Reading the interface of a minibinder against a bacterial TIR domain protein

The target, a TIR domain-containing protein from Gammaproteobacteria: MIEKQSLNLFISYCHADETSKETFEKFLVTLRKNGEIHDWNDRLIDVGDKFDSEIKKNLEESDIVCLLISQDFLNSEYCMNEELFRALNQVENGKSRIVPIILDHCMWLDTEISNYMAIPKDGTPISEFSSENKAWMQVIESIKKVVKKLEKEPLKKKR

The starting binder, 65 residues long: MKLNYEEQKEMLLSIGLTEEQFEEFKKMFDGILKKYGFDPDLSDESKIRIFKTMAKFFKARKDSQ

Modelled complex:
């Protein structure tokens, strides 16, 4: 049984990937209803805004950081670099987990990053699946594994 | 991070950055580090992993251009 202090997610994505983000959210609704996660916040990463205090707070309060990775995401500007640096500090200090979700074929990854990122099966892009729903179900199963692991190895306290 | 400049360069060249890309990445990374700093509780090994991971994102961006 999932405890009442369920995990929060943070979604980073590019404007070009809004449809994929909306589809992902449909599956997140199910996780929230089952008590596997508490809630989520999202952030457009390809806007040239500075990393402000509200975004910093939402990221720091999240337990799972989902990155919707596409070529547009990889082409993102300065704000992505700052967000990534902050997220990696949280992960390396045991305060959160990163889940990269590969939306389409792009220049991404070797297996060394998996030590602190929960990567969907082999980094297979969503676009390679014969059914988009099947692909997102795999993403959701990966997130469930992250949640289960955090029940055994809780994150360090925040605040 | 307990890597000097030459060790950092060798590491990033080995993952595929050109010397020009290394210098560009290093300037960006040093700026971020000056602004935020590493979390003080991080081990040196953790700091190096952050450095390499961000460099891999940087390389992916450059390869897409």
């Amino acid at each position: 049984m999932i405890e009442k202090q369920s995990l929060n997610l943070f979604i980073s994505y590019c404007h070009a990937d809004e449809t994929s983000k909306e589809t992902f959210e449909k599956f997140l609704v199910t996780l929230r209803k089952n008590g596997e996660i508490h809630d989520w916040n999202d952030r457009l990463i390809d806007v040239g805004d500075k990393f402000d205090s509200e975004i910093k707070k939402n990221l720091e309060e999240s337990d799972i950081v989902c990155l919707l990775i596409s070529q547009d995401f990889l082409n993102s500007e300065y704000c992505m670099n700052e967000e990534l640096f902050r997220a990696l500090n949280q992960v390396e200090n045991g305060k959160s987990r990163i889940v990269p979700i590969i939306l389409d074929h792009c220049m991404w990854l070797d297996t060394e990053i998996s030590n602190y990122m929960a990567i969907p099966k082999d980094g297979t892009p969503i676009s390679e699946f014969s059914s988009e729903n099947k692909a997102w179900m795999q993403v959701i199963e990966s997130i469930k594994k992250v949640v289960k692991k955090l029940e055994k190895e809780p994150l360090k306290k925040k605040r | 991070m307990k890597l000097n400049y030459e060790e950092q360069k060798e590491m990033l060249l080995s993952i595929g950055l050109t010397e020009e890309q290394f210098e560009e990445f290093k300037k960006m990374f040093d700026g971020i580090l000056k602004k935020y700093g590493f979390d003080p509780d991080l081990s040196d090994e953790s700091k190096i992993r952050i450095f390499k991971t961000m460099a891999k994102f940087f390389k992916a961006r450059k390869d897409s251009q």

The binder's second and third helices, and the loop between them, lie across a mostly helical face of the target. Target L84, F85 and L88 offer nonpolar surface, with polar and charged residues such as N75, E82, N89, E92 and E112 around them. All structures and outcomes here are computed predictions, untested in the laboratory.

Each round edits the best design so far, called the template. Edited residues always belong to the binder.

Round 1 makes K56R, F57Y and R61K in helix 3. Binder K56 forms a salt bridge with target E112, F57 rests on target L84, and R61 meets target N75. Should this variant be considered a predicted downgrade from the template?

Result: Yes, a downgrade. R56 keeps the bridge, Y57 adds target L74 and M80, and K61 hydrogen-bonds to the backbone of target N75. These contacts do not explain the loss, and no one edit can be blamed.

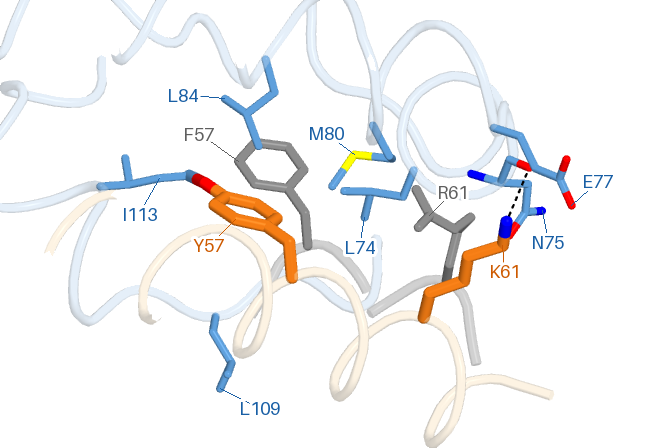
F57Y and R61K near target L74, N75, M80 and L84, with old side chains gray, new ones orange and target residues blue. Dashes in these pictures mark polar contacts in a single prediction; the description keeps to bonds found in a majority of the models.

Round 2 makes Y36K, D39T and S46D. Y36 lies against target E82, F85 and R86, hydrogen-bonding to E82. D39 bonds to target N89, N93 and K95, and S46 to target E92. Do these edits leave the predicted affinity intact?

Result: No, it drops sharply, and the model finds no reliable placement for the binder. Disturbing several polar contacts at once may be the cause.

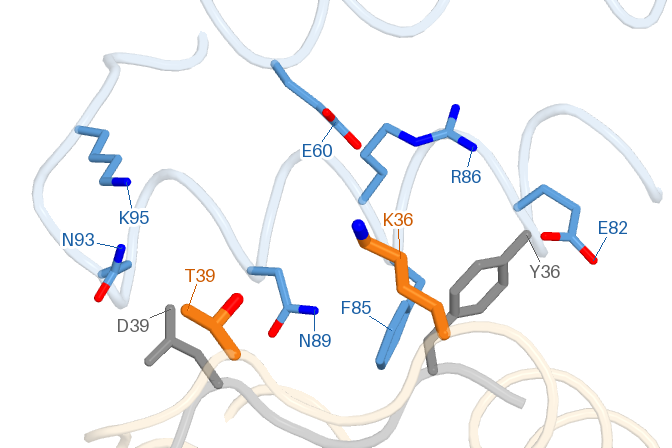
Y36K and D39T with target E82, F85, R86, N89, N93 and K95.

Round 3 makes I50V, M54A and R61I in helix 3. I50 sits against target F85, L88, N89 and E92, M54 against target N81, L84 and F85, and R61 against target N75. Are these edits likely to strengthen binding?

Result: No, they probably weaken it greatly. V50 loses target N89, A54 only grazes target L88, and I61 shifts to target L74 and M80. Shrinking two central side chains plausibly leaves the interface underfilled, though their shares are unknown.

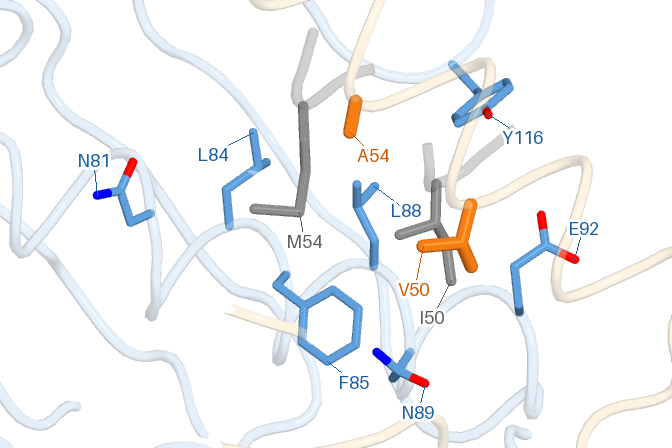
I50V and M54A with target N81, L84, F85, L88 and N89.

Round 4 makes I15L, K35R and R61M. I15, in helix 1, has no lasting target contact. K35, in helix 2, pairs with target E82, and R61 meets target N75. True or false: these edits strengthen predicted binding.

Result: False; it is essentially unchanged, and the template stays. L15 remains off the interface, R35 only brushes target E82, and M61 lies along target L74, N75 and E77. Position 61 may tolerate a long uncharged side chain, although the edits could offset one another.

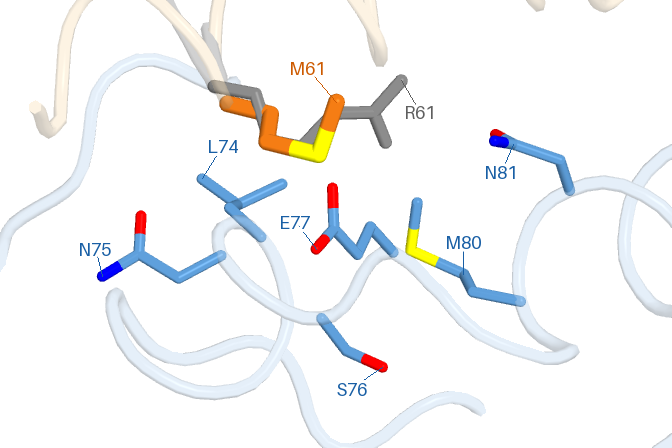
R61M with target L74, N75 and E77.

Round 5 makes F29Y in helix 2, where F29 rests on target F85. Does this variant represent an improvement in predicted binding?

Result: No; it is neither better nor worse, and the edit is not kept. Y29 still meets target F85, and binder M54 picks up target L88. The added hydroxyl appears to contribute little.

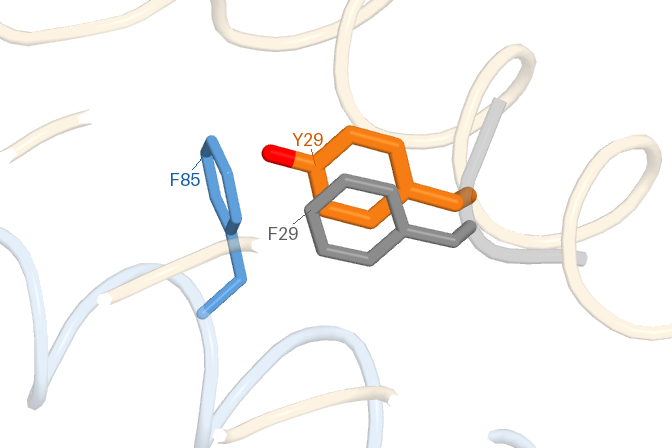
F29Y beside target F85.

Round 6 makes F29W, again replacing the ring that rests on target F85. True or false: compared with the template, this changes predicted binding very little.

Result: False; it improves, and F29W enters the template. W29 still meets target F85. Elsewhere, binder Y36 gains target K56, and binder D39 switches its salt bridge from target K95 to R86. The broader indole may fill the space beside F85 better than either single ring.

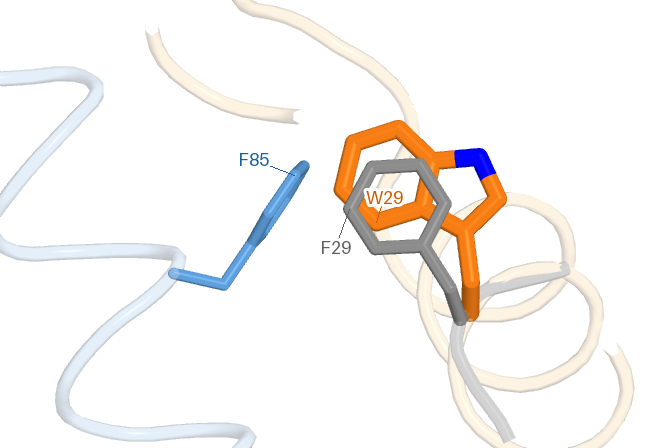
F29W beside target F85.

Round 7 makes R49E in helix 3, where R49 lies against target E92 and forms a salt bridge with it. Should this variant count as a predicted downgrade?

Result: Yes, a downgrade. E49 hardly reaches target E92. Reversing the charge removes an attraction and brings an acid near another acid, which likely accounts for the loss.

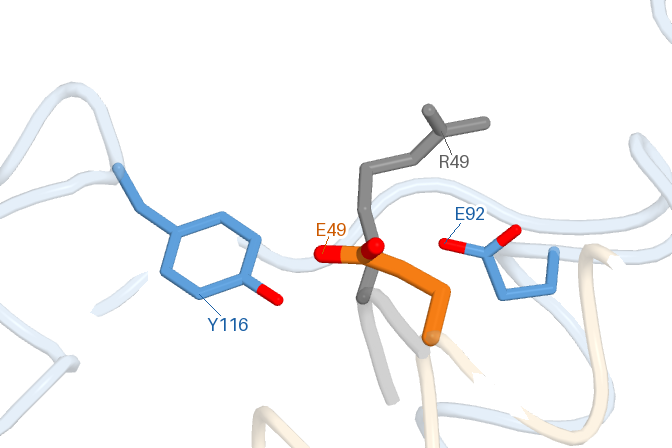
R49E with target E92 and Y116.

Round 8 makes L42Y in the loop, where L42 leans on target E92 and N93. Does the edit leave the predicted affinity intact?

Result: No, it falls steeply. Y42 keeps both neighbors and hydrogen-bonds to the backbone of target N89 and E92, but binder D39 loses its bridge to target R86 and its packing against N89. The bulky ring may unsettle the loop, so new hydrogen bonds need not mean a better design.

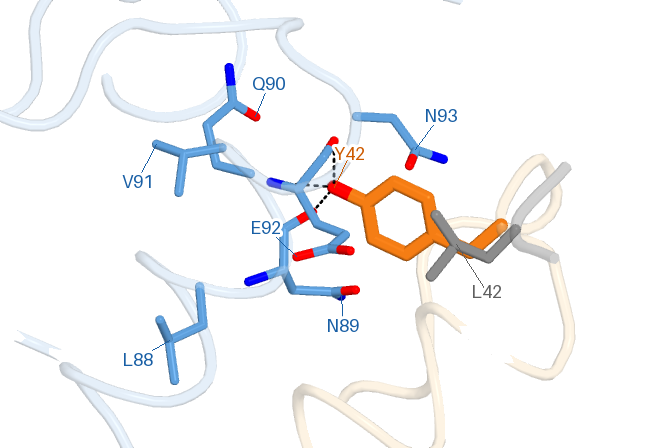
L42Y with target N89, E92 and N93.

Round 9 makes R61K alone. In this template, R61 lies against target L74 and N75. Is the edit likely to strengthen binding?

Result: No, it probably weakens it a great deal. K61 hydrogen-bonds to the backbone of target N75 but loses L74. Since the charge is preserved, and methionine appeared tolerable in round 4, side-chain shape and packing seem to matter more here than charge.

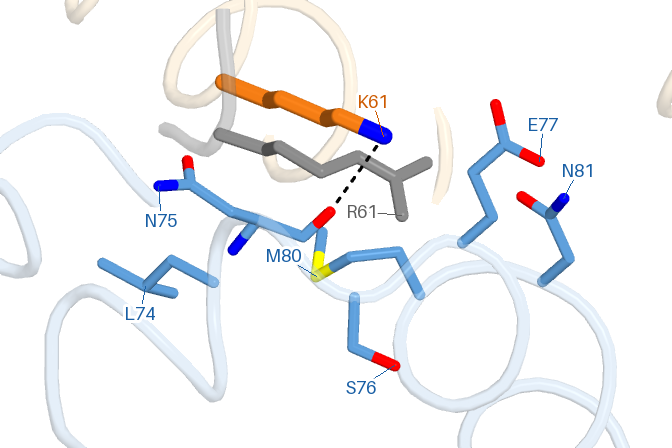
R61K with target L74, N75 and E77.

Round 10 makes F38V, A60G and Q65A. F38, in the loop, rests on target F85. A60 grazes target M107, and the terminal Q65 grazes target N75. True or false: these edits strengthen predicted binding.

Result: False; it gets much weaker. None of the new residues holds a target contact, and binder D39 loses its backbone hydrogen bond to target N89. Removing a ring from target F85 is a plausible cause, but glycine may also destabilize helix 3.

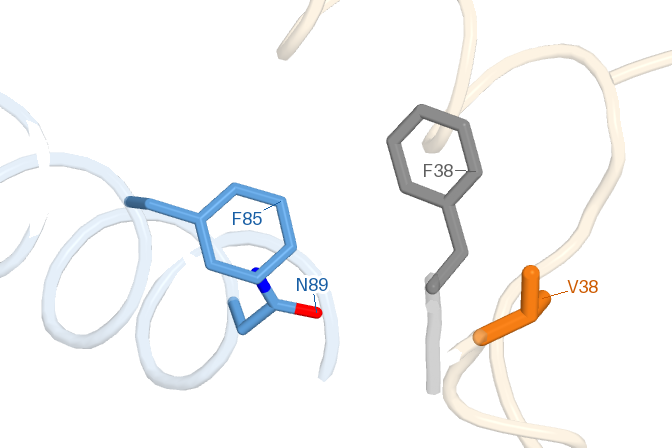
F38V with target F85 and N89.

Round 11 makes I50W. I50 sits among target F85, L88, N89 and E92. Does this variant represent an improvement in predicted binding?

Result: No, a large regression, with no trustworthy bound arrangement. Tryptophan is probably too big for so enclosed a position.

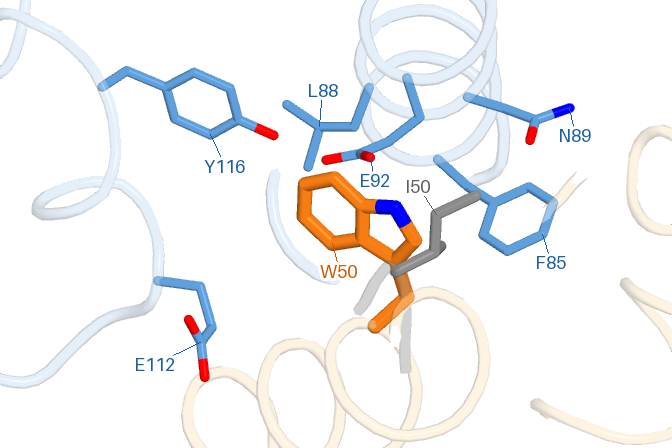
I50W with target F85, L88, N89 and E92.

Round 12 makes I50V alone, at the same spot among target F85, L88, N89 and E92. True or false: this changes predicted binding very little.

Result: False; it deteriorates. V50 keeps the other neighbors but no longer reaches target N89. With both a smaller and a larger residue doing worse, isoleucine appears closely matched to the space.

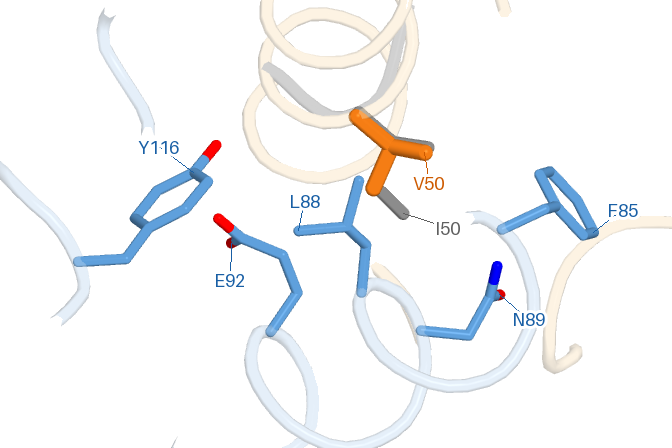
I50V with target F85, L88, N89 and E92.

Round 13 makes S46D alone in helix 3, where S46 hydrogen-bonds to target E92. Should this variant be regarded as a predicted downgrade?

Result: Yes, a large one. D46 stays against target E92, but the hydrogen bond gives way to two neighboring negative charges. Repulsion is the likely reason, and it may have contributed in round 2 as well.

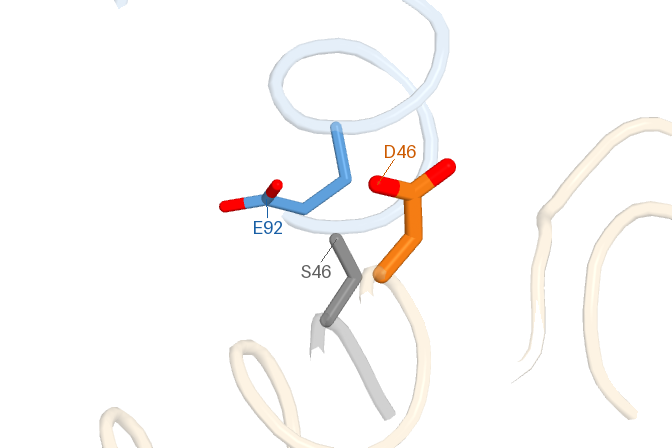
S46D beside target E92.

Round 14 makes Y36F, G37I and R49G. Y36 touches target F51, K56, E82, F85 and R86 and hydrogen-bonds to E82. G37, in the loop, skims target F85, and R49 pairs with target E92. Do these edits leave the predicted affinity intact?

Result: No, it drops sharply, and the binder's position becomes uncertain. The edits remove a hydroxyl, a flexible loop glycine and a salt-bridging side chain, and their effects cannot be separated.

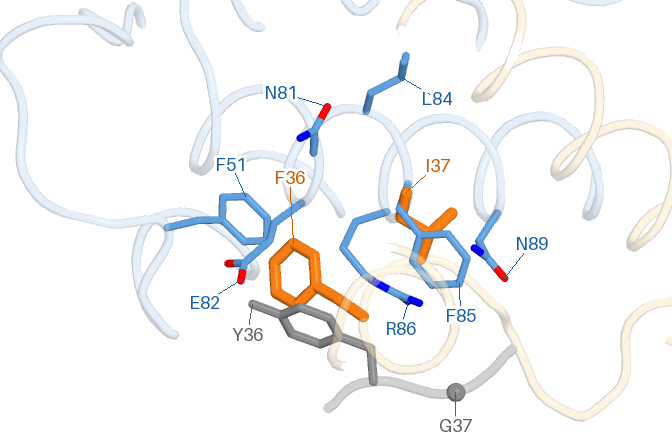
Y36F and G37I, with the variant laid onto the template's pose, near target F51, E82, F85 and R86.

Round 15 makes L33F, D39E and I50F. L33, in helix 2, rests on target F85. D39 bonds to target R86, N89 and N93, and I50 sits among target F85, L88, N89 and E92. Are these edits likely to strengthen binding?

Result: No, they probably weaken it severely, and no dependable complex emerges. Every edit enlarges a contacting residue. Crowding would agree with I50W, though F50 is not tested alone.

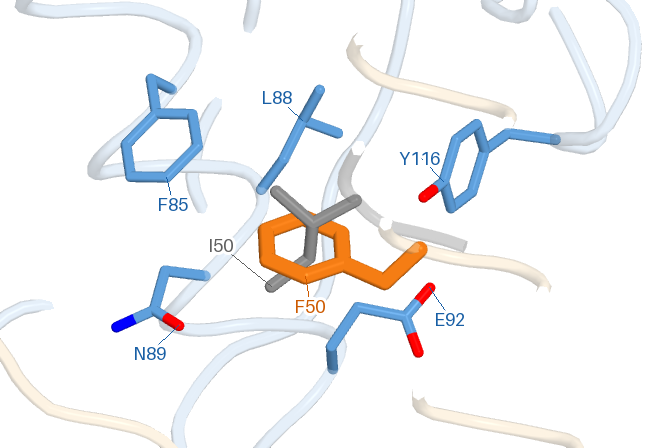
I50F with target F85, L88, N89 and E92.

Round 16 makes F38H, T53E and Q65F. F38 rests on target F85, T53 in helix 3 on target L88, and Q65 brushes target N75. True or false: these edits strengthen predicted binding.

Result: False; it gets far weaker, and the binder shifts on the target. H38 and binder L33 both leave target F85. E53 keeps target L88 but nears the negative target E112, while F65 finds target M107. Lost packing and repulsion may both contribute.

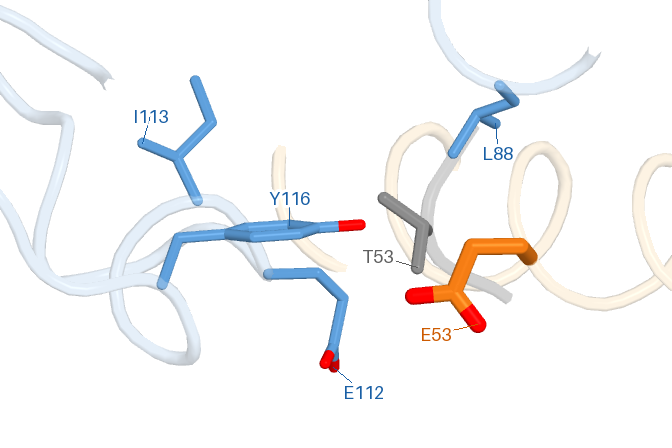
T53E with target L88, E112 and Y116.

Round 17 makes L42M, S64Q and Q65L. L42 leans on target E92 and N93, S64 hydrogen-bonds to target Q71 and N75, and Q65 brushes N75. Does this variant represent an improvement in predicted binding?

Result: No, a regression. M42 trades target N93 for N89. Q64 keeps its bond to target Q71 and touches M107 but loses N75, and L65 makes no lasting contact. These exchanges point to no clear cause.

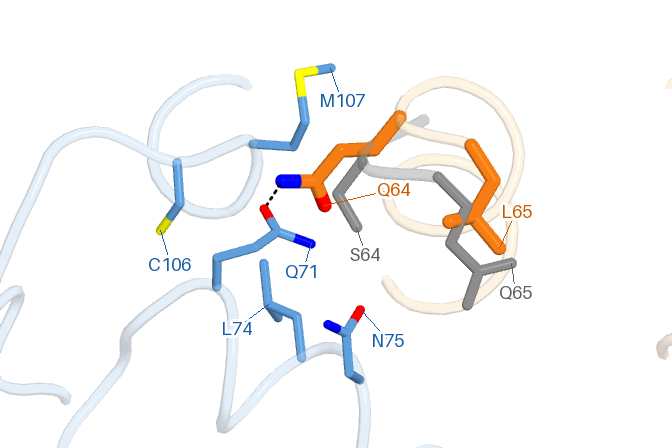
S64Q and Q65L with target Q71, N75 and M107.

Round 18 makes K35R, Y36E and K56R. K35 pairs with target E82, Y36 touches target F51, K56, E82, F85 and R86, and binder K56 pairs with target E112. True or false: these edits change predicted binding very little.

Result: False; it improves, and all three enter the template. R35 keeps the bridge to target E82, and E36 forms one with target K56 while still touching E82 and F85. R56 lies against target E112 without a bridge. Binder F57 gains target L67, and binder R61 gains target C79 and a bridge to E77. The new charge pair at position 36 may help, but no variant isolates it.

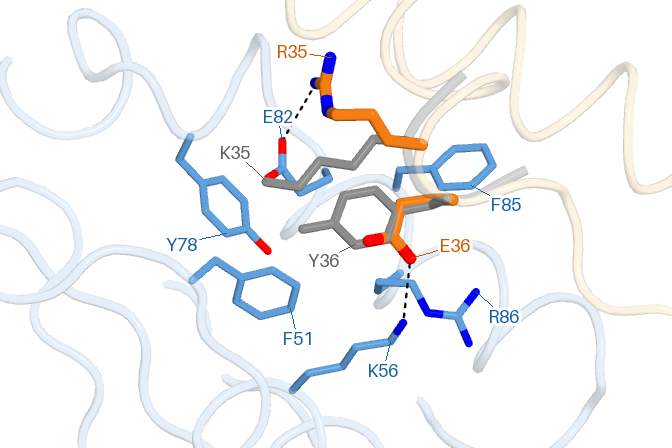
Y36E and K35R with target K56, E82, F85 and R86.

The best design overall carries F29W, K35R, Y36E and K56R. It is predicted to bind far better than the start, with a confidently modelled interface.

Its sequence: MKLNYEEQKEMLLSIGLTEEQFEEFKKMWDGILKREGFDPDLSDESKIRIFKTMARFFKARKDSQ

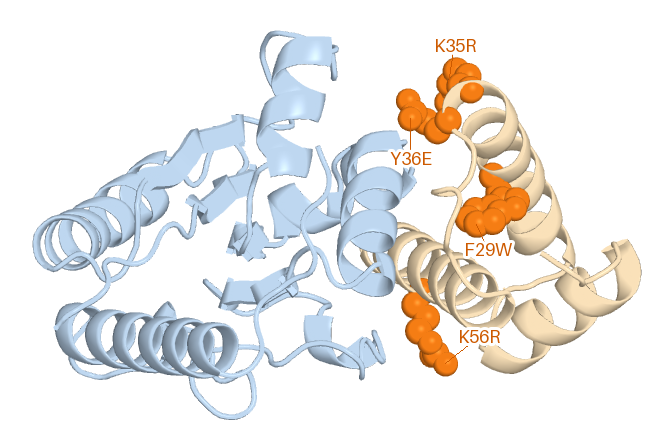
The final complex, with the target pale blue, the binder pale orange and side chains that differ from the start as orange spheres.

The predictions favor a closely fitted nonpolar center over target L84, F85 and L88. Binder W29, I32, L33, F38, I50 and M54 surround F85, with T53 and F57 extending the patch. Tryptophan is preferred at 29, while 50 does best with isoleucine, and variants that shrink 38 or 54 fare poorly, albeit alongside other edits.

Around that center, the predictions favor complementary polar groups: a small hydrogen-bond donor at 46 and a positive residue at 49 for target E92, and aspartate at 39 for target R86, N89 and N93. R35 and E36, facing target E82 and K56, are supported only as a package with binder R56. Leucine suits 42, and arginine suits 61 near target L74, N75 and E77. The models argue against acids near target E92 and possibly E112, bulky rings at 42 or 50, and lysine at 61.